The starting design is an antibody Fv against general odorant-binding protein 19a of Drosophila melanogaster. All three heavy-chain CDR loops meet a largely helical surface with many charged residues, and the light chain adds contacts of its own.

Target: GVTEEQMWSAGKLMRDVCLPKYPKVSVEVADNIRNGDIPNSKDTNCYINCILEMMQAIKKGKFQLESTLKQMDIMLPDSYKDEYRKGINLCKDSTVGLKNAPNCDPAHALLSCLKNNIKVFVFP

Starting design: VH: QITLKESGPTLVKPTQTLTLTCTVSGFSLYRYRVHWIRQPPGKALEWLGVIKLRGETTYNAAFMSRLTITKDNSKNQVVLTMNNMDPVDTATYYCARGVPPSDYLDYWGQGTLVTVSS VL: DIQMTQSPSSLSASVGDRVTITCKASQDISNYLAWYQQKPGKAPKLLIYDASNRFTGVPDRFSGSGYGTDFTFTISSLQPEDIATYFCQQGHNGIVTFGQGTKLEIK

Here is the predicted structure of the unmutated complex.
Amino acid sequence: GVTEEQMWSAGKLMRDVCLPKYPKVSVEVADNIRNGDIPNSKDTNCYINCILEMMQAIKKGKFQLESTLKQMDIMLPDSYKDEYRKGINLCKDSTVGLKNAPNCDPAHALLSCLKNNIKVFVFP
Amino acid sequence: QITLKESGPTLVKPTQTLTLTCTVSGFSLYRYRVHWIRQPPGKALEWLGVIKLRGETTYNAAFMSRLTITKDNSKNQVVLTMNNMDPVDTATYYCARGVPPSDYLDYWGQGTLVTVSS
Amino acid sequence: DIQMTQSPSSLSASVGDRVTITCKASQDISNYLAWYQQKPGKAPKLLIYDASNRFTGVPDRFSGSGYGTDFTFTISSLQPEDIATYFCQQGHNGIVTFGQGTKLEIK
């Protein structure tokens, strides 16, 4: 499995791609999201959507359960996997019925669910 | 309000084992790392090690043979154990909250002075 | 191990002066560089993280820049309360190294 440092390095690459696309999302706000303070605004939701799409967790506003589980096996240290697998499965319906455009509501809902169901929450 | 507080003995005899406890409040040990740092009187800061979210540790190579860092996330406690203390280990010991991936240390405890003498 | 060379070791300046402190890393550390202020008898306080980001509540006069190996910390207009020792710190690959510090005094 990957090391924790490799996990964070992969996360940094995704953040470096997505954060510049959303200039209204400051570094402080992005750091707060990383730490579990997840606001509900168009700009922050669509920044989160950009990250989740790069992780193959969301596609056109729909949660990709099988792809997310596969990416977890690749991107997370072995010690994280059991808790994440359980949390990911608990969130499988979190995006059902939500419209993506223009506010990226499914991304907010998915990340909020994951944060609430994973004690060791990590996000780029 | 985010706080960290070091507690333990302030006087230790040479060869004894030092045990310090960092008690944290206002944040979860499930979401932040905790580092231990010391500062000998009048000298620079010395990093001792870090305990990560799932309990993995990384230690400064100069100290790793004598250090153990453990934690209990549910008790908000991080414990430093340092064996075979020597007078050169006299220092103020700090715990600090670390934020990956760059491991900057955003909140520090007030520190506790540990004196090692016979 | 990554070594951090901080300069100068001490410096004296007047209120209102621009103050510059540098740190050089022995290896590329990307932007994984932080700056701290430490007053006598107190724990360090974080000022700048990731080379250039001001931590919450830190006044605008404090700034940082750099990438790779060469980093600069600046106080744009020195204030009396800025008397302290300043440290840089790298955090590359989960290992932390501090610079030796710069003692800042006001004339």

All structures here, and all verdicts on whether binding rises, falls or holds, are computed rather than measured. Numbering runs sequentially along each chain and follows no antibody scheme. Binder residues are marked heavy-chain or light-chain. Each mutant is made from, and compared with, the baseline, meaning the best design so far.

## Light-chain Asn31Asp

Light-chain Asn31, in CDR-L1, only grazes target Lys12. Say we introduce Asn31Asp: gain, loss, or no real change in binding?

Prediction: A slight gain, and this mutant becomes the baseline. Aspartate forms a salt bridge with target Lys12, and the backbone of light-chain Gly94 gains a hydrogen bond to target Glu5. The likely benefit is a complementary charge added with almost no change in size.

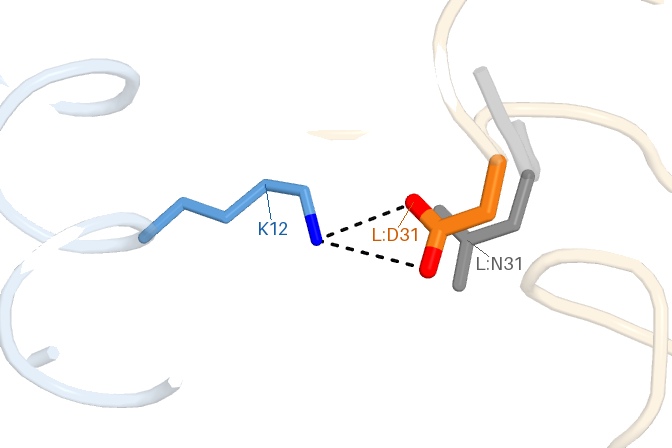
Light-chain Asn31Asp beside target Lys12, with the old side chain in gray, the new one in orange and the target in blue. These views use one predicted model apiece and draw its polar contacts as dashes; the description keeps to bonds found in a majority of the models.

## Heavy-chain Tyr30Arg + Arg54Ile

Heavy-chain Tyr30, in CDR-H1, rests on target Lys119 and Val120. Heavy-chain Arg54, in CDR-H2, touches target Tyr80 and Val120, hydrogen-bonds to the Ser79 backbone and pairs with Glu83. True or false: Tyr30Arg + Arg54Ile would cost some binding?

Prediction: True, binding is lost, and the baseline stays. The new arginine keeps only target Lys119 and the isoleucine only Tyr80, while heavy-chain Leu53 also leaves target Val120. Uncovering that valine may be the cost, though neither mutation can be blamed alone.

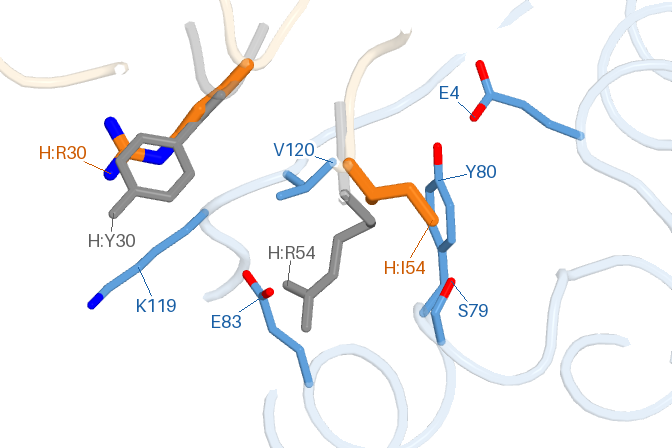
Heavy-chain Tyr30Arg + Arg54Ile with target Tyr80, Glu83, Lys119 and Val120.

## Heavy-chain Arg31Trp

Heavy-chain Arg31, in CDR-H1, hydrogen-bonds to the backbone of target Asn35 and leans on Phe121. Would you label Arg31Trp a gain, a loss, or neutral for binding?

Prediction: Loss, so arginine stays. Tryptophan lies against target Asn35 and Lys115 and bonds to the Lys119 backbone, while light-chain Gly94 loses its bond to target Glu5. The contacts offer no clear explanation, although the bulky ring may shift how the antibody sits.

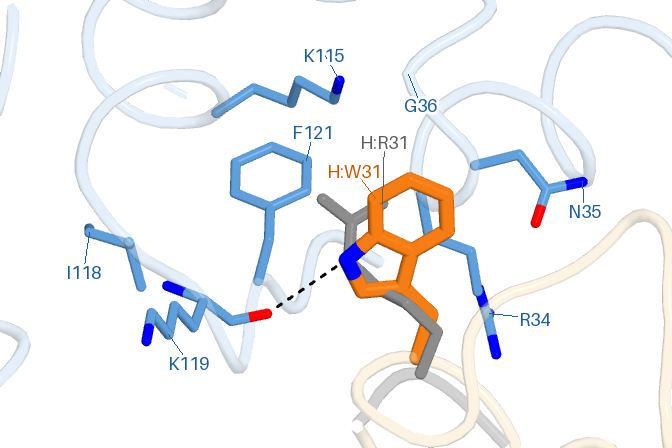
Heavy-chain Arg31Trp with target Asn35, Lys115, Lys119 and Phe121.

## Heavy-chain Leu53Arg

Heavy-chain Leu53, in CDR-H2, sits against target Val120. Suppose we make Leu53Arg: does binding rise, fall or hold?

Prediction: It falls, and leucine is kept. Arginine still touches target Val120 and adds hydrogen bonds to the Val120 and Phe121 backbone, but heavy-chain Pro100 loses its backbone bond to target Arg34. The new bonds may not repay the cost of drawing a charge out of water beside a nonpolar patch.

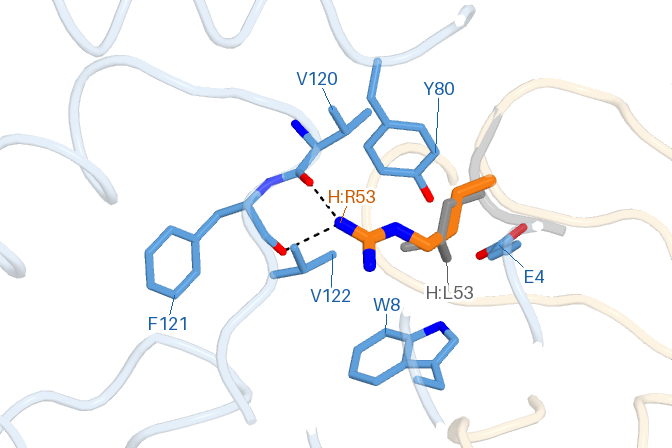
Heavy-chain Leu53Arg with target Val120 and Phe121.

## Heavy-chain Arg54Ile + Tyr104Arg

Heavy-chain Arg54 engages target Ser79, Tyr80, Glu83 and Val120, whereas heavy-chain Tyr104, in CDR-H3, scarcely reaches target Asp31. True or false: Arg54Ile + Tyr104Arg would weaken binding?

Prediction: False; it gains binding, and both mutations enter the baseline. Isoleucine covers target Tyr80 and Val120. The new arginine forms a salt bridge with target Asp31, despite lying near Arg34, and light-chain Tyr49 gives up its bond to that aspartate. The bridge is a plausible contributor, but neither mutation is tested alone.

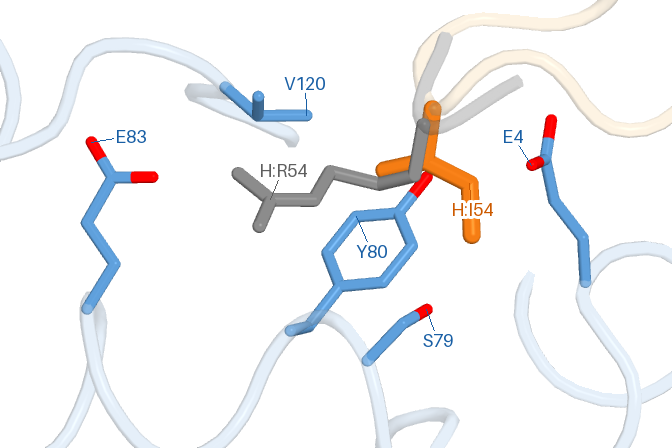
Heavy-chain Arg54Ile with target Ser79, Tyr80, Glu83 and Val120.

## Heavy-chain Arg31Asn

Heavy-chain Arg31 now touches target Asn35 and Phe121, still bonding to the Asn35 backbone. Is Arg31Asn a gain, a loss, or neutral?

Prediction: Neutral, and the baseline is unchanged. Asparagine bonds to the backbone of target Phe121 instead. One polar contact seems to substitute for another, suggesting that the positive charge is dispensable here.

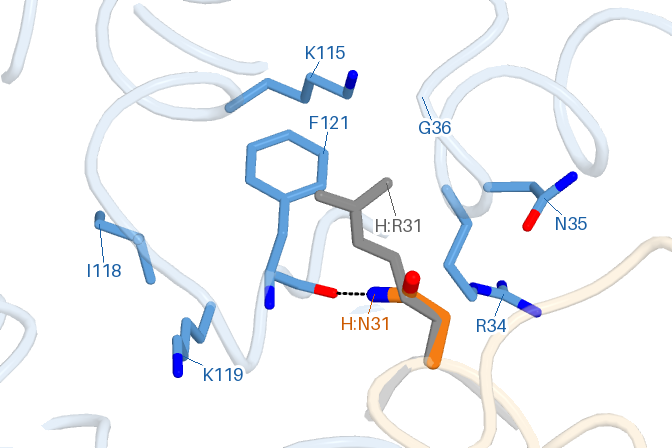
Heavy-chain Arg31Asn with target Asn35 and Phe121.

## Light-chain Tyr49Asn + Asn53Phe

Light-chain Tyr49, in the framework, brushes target Val27 and Asp31, and light-chain Asn53, in CDR-L2, just reaches the same valine. Say we introduce Tyr49Asn + Asn53Phe: gain, loss, or no real change?

Prediction: A slight loss, so neither is kept. Phenylalanine settles on target Val27, but the new asparagine finds no lasting partner, and heavy-chain Tyr30 slips off target Val120. The added packing may fall just short of replacing what is removed.

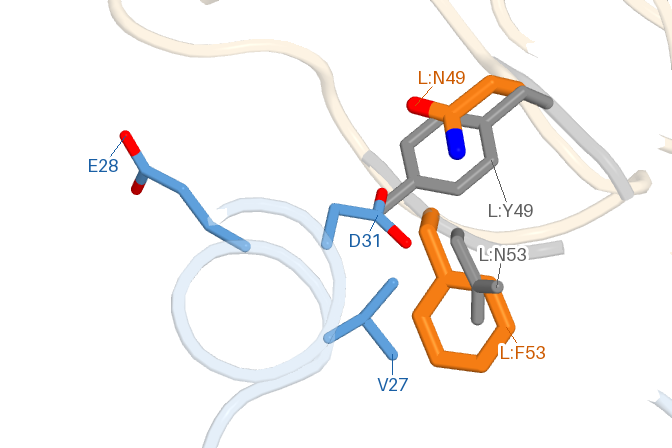
Light-chain Tyr49Asn + Asn53Phe with target Val27, Glu28 and Asp31.

## Heavy-chain Lys52His

Heavy-chain Lys52, in CDR-H2, lies along target Glu4 and forms a salt bridge with Glu5. True or false: Lys52His would cost some binding?

Prediction: Probably true, and lysine stays. Histidine makes only glancing contact with either glutamate. Being shorter and mostly uncharged, it is likely a poor substitute in this acidic patch, even though the light chain gains contacts elsewhere.

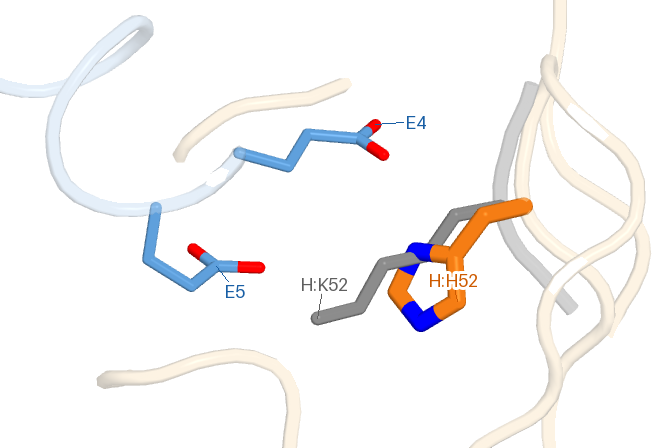
Heavy-chain Lys52His with target Glu4 and Glu5.

## Heavy-chain Arg31Ile

Heavy-chain Arg31 still bonds to the backbone of target Asn35 and contacts Asn35 and Phe121. How would you label Arg31Ile: gain, loss, or neutral?

Prediction: Gain, and this mutant becomes the baseline. Isoleucine rests against target Arg34, and heavy-chain Leu53 picks up contact with target Glu4. Since asparagine also removes the charge without helping, and tryptophan does harm, the advantage probably lies in a compact nonpolar shape.

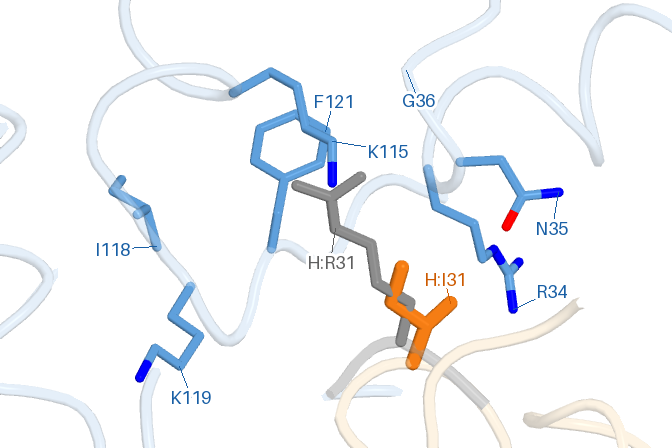
Heavy-chain Arg31Ile with target Arg34, Asn35 and Phe121.

## Heavy-chain Ile54Gly

Heavy-chain Ile54 nestles against target Ser79, Tyr80 and Val120. Suppose we make Ile54Gly: gain, loss, or no real change?

Prediction: Probably a loss, so isoleucine remains. Glycine only skims target Glu4, Ser79 and Tyr80 and no longer reaches Val120. Removing the side chain presumably sacrifices hydrophobic packing and may loosen the loop.

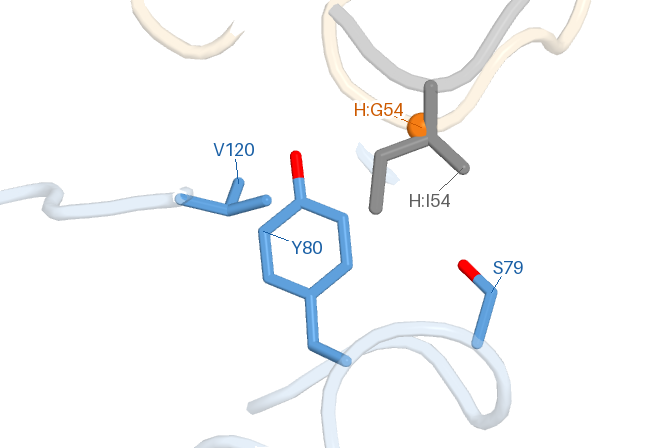
Heavy-chain Ile54Gly with target Ser79, Tyr80 and Val120.

## Light-chain Asn53Ile

In this baseline, light-chain Asn53 lies against target Val27. True or false: Asn53Ile would weaken binding?

Prediction: False; binding is about the same, and the baseline stands. Isoleucine touches the same valine, while heavy-chain Lys52 and Ile54 lose some packing. A more hydrophobic partner for target Val27 appears to bring no net benefit.

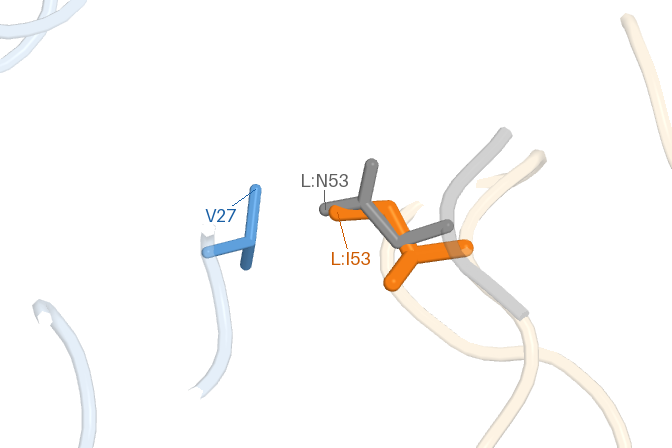
Light-chain Asn53Ile with target Val27.

## Light-chain Asp31Tyr

Light-chain Asp31 holds a salt bridge with target Lys12. Would you label Asp31Tyr a gain, a loss, or neutral?

Prediction: Loss, and aspartate stays. Tyrosine leans on the lysine but cannot balance its charge, and some CDR-H2 packing disappears too. This suggests that target Lys12 is better served by an acid than by a ring.

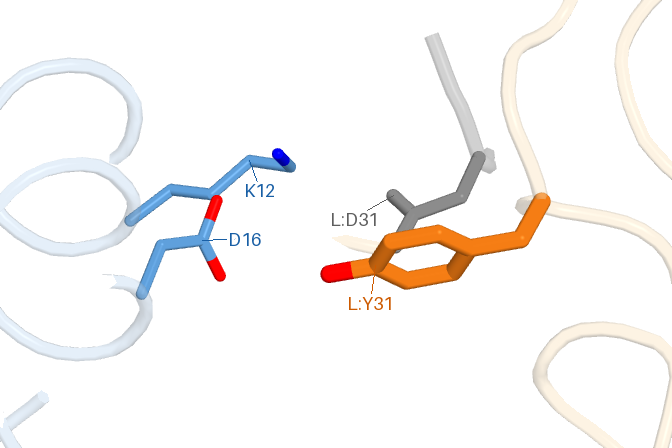
Light-chain Asp31Tyr with target Lys12 and Asp16.

## Light-chain Tyr49His

Light-chain Tyr49 now contacts target Val27 and hydrogen-bonds to target Asp31. Say we introduce Tyr49His: does binding rise, fall or hold?

Prediction: No real change, and the mutation is not carried forward. Histidine hardly reaches either residue. The tyrosine's contacts seem to matter little, perhaps because heavy-chain Arg104 already pairs with target Asp31.

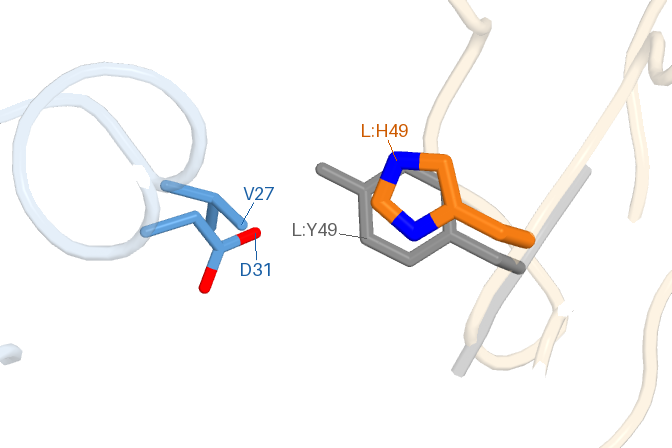
Light-chain Tyr49His with target Val27 and Asp31.

## Heavy-chain Arg33Lys + Pro100Trp

Heavy-chain Arg33, in CDR-H1, forms salt bridges with target Glu4 and Glu5. Heavy-chain Pro100, in CDR-H3, sits on target Trp8 and bonds through its backbone to target Arg34. True or false: Arg33Lys + Pro100Trp would cost some binding?

Prediction: True, by a large margin, and the baseline stays. The mutant cannot be placed reliably on the target, so its contacts are unknown. Lysine may span the glutamates poorly, or tryptophan may crowd target Trp8, but the effects cannot be separated.

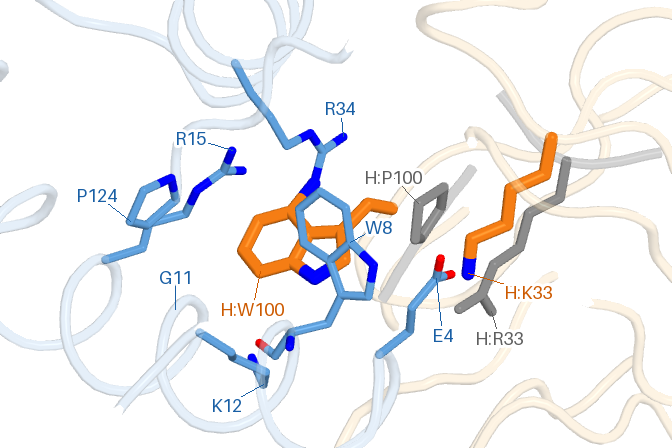
Heavy-chain Arg33Lys + Pro100Trp with target Glu4, Trp8 and Arg34.

## Heavy-chain Pro100Lys

Heavy-chain Pro100 offers its ring to target Trp8 and its backbone to target Arg34. Is Pro100Lys a gain, a loss, or neutral?

Prediction: Loss, so proline is kept. Lysine preserves both contacts, reaches target Val122 and hydrogen-bonds to Asn35. However, heavy-chain Tyr32 loses its own bond to that asparagine, and heavy-chain Arg33 loses its bridge to target Glu5. Proline's compact, rigid ring may help keep these neighbors in place.

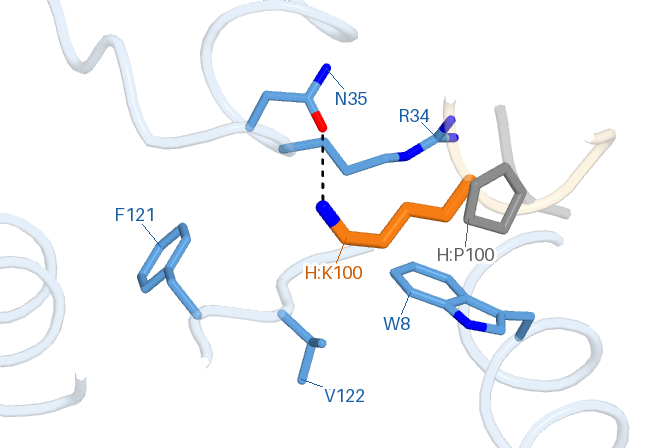
Heavy-chain Pro100Lys with target Trp8, Arg34, Asn35 and Val122.

## Light-chain Asp31Trp

Light-chain Asp31 pairs its charge with target Lys12. Suppose we make Asp31Trp: gain, loss, or no real change?

Prediction: A large loss, and aspartate remains. Tryptophan lies against target Lys12, but the salt bridge is gone and light-chain Tyr32 loses contact with that lysine. The larger ring probably adds crowding to the loss of charge seen with tyrosine.

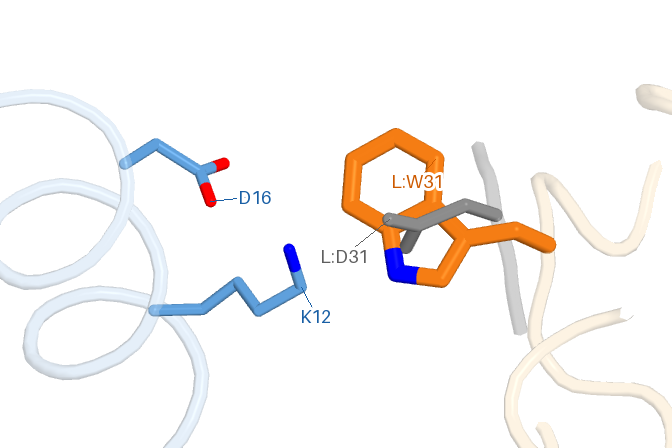
Light-chain Asp31Trp with target Lys12 and Asp16.

## Heavy-chain Tyr32His + Arg104Lys

Heavy-chain Tyr32, in CDR-H1, both rests on and hydrogen-bonds to target Asn35, while heavy-chain Arg104 bridges to target Asp31. True or false: Tyr32His + Arg104Lys would weaken binding?

Prediction: True, and neither is adopted. The hydrogen bond and salt bridge survive, but histidine lacks the tyrosine's packing, and heavy-chain Ile31 shifts from target Arg34 to Asn35, Val120 and Phe121. Shape seems to matter beyond bond type, though either mutation could be responsible.

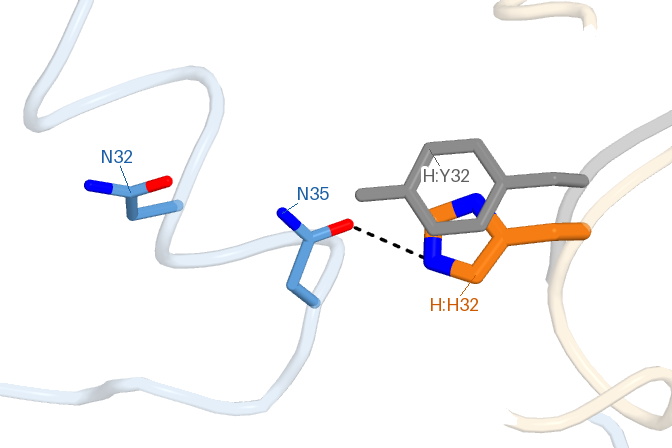
Heavy-chain Tyr32His with target Asn32 and Asn35.

## Heavy-chain Arg33Phe

Heavy-chain Arg33 pairs with both target Glu4 and Glu5. How would you label Arg33Phe: gain, loss, or neutral?

Prediction: A large loss, so arginine stays. No dependable arrangement of the complex emerges. Phenylalanine cannot form salt bridges, and this single mutation suggests that the arginine anchors the antibody on the acidic patch.

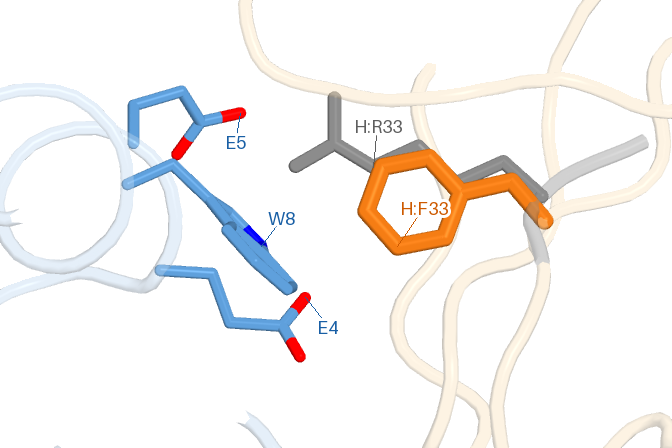
Heavy-chain Arg33Phe with target Glu4, Glu5 and Trp8.

## What this target wants

The best design combines light-chain Asn31Asp with heavy-chain Arg31Ile + Arg54Ile + Tyr104Arg. It is predicted to bind far better than the starting design, and its interface is modelled with confidence.

Final design: VH: QITLKESGPTLVKPTQTLTLTCTVSGFSLYIYRVHWIRQPPGKALEWLGVIKLIGETTYNAAFMSRLTITKDNSKNQVVLTMNNMDPVDTATYYCARGVPPSDRLDYWGQGTLVTVSS VL: DIQMTQSPSSLSASVGDRVTITCKASQDISDYLAWYQQKPGKAPKLLIYDASNRFTGVPDRFSGSGYGTDFTFTISSLQPEDIATYFCQQGHNGIVTFGQGTKLEIK

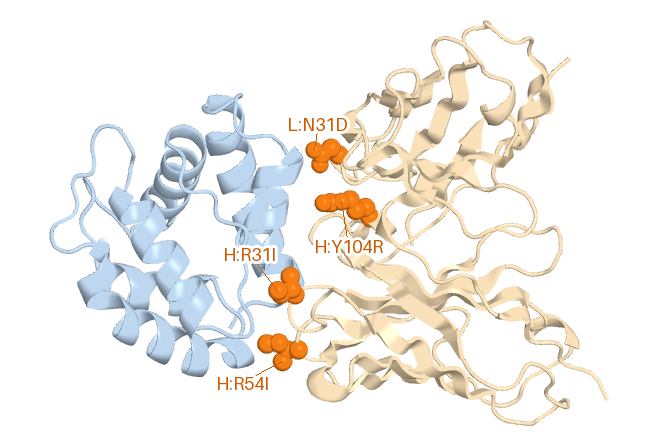
The whole final complex, with the target in pale blue, the binder in pale orange and side chains that differ from the start as orange spheres.

The predictions favor complementary charges. Target Glu4 and Glu5 call for arginine at heavy-chain 33 and probably lysine at heavy-chain 52, and target Lys12 for aspartate at light-chain 31. Arginine at heavy-chain 104 suits target Asp31, although its benefit is seen only in a paired mutation.

Around these charges, they favor close-fitting nonpolar side chains: heavy-chain Ile31 against target Arg34, heavy-chain Leu53 and probably Ile54 over target Val120, and heavy-chain Pro100 on target Trp8. Heavy-chain Tyr32 on target Asn35 also appears worth keeping, whereas light-chain 49 and 53 tolerate some change.

They argue against trading a salt bridge for an aromatic ring, placing tryptophan at position 31 of either chain, or putting long, positive side chains at heavy-chain 53 or 100, even when those add hydrogen bonds.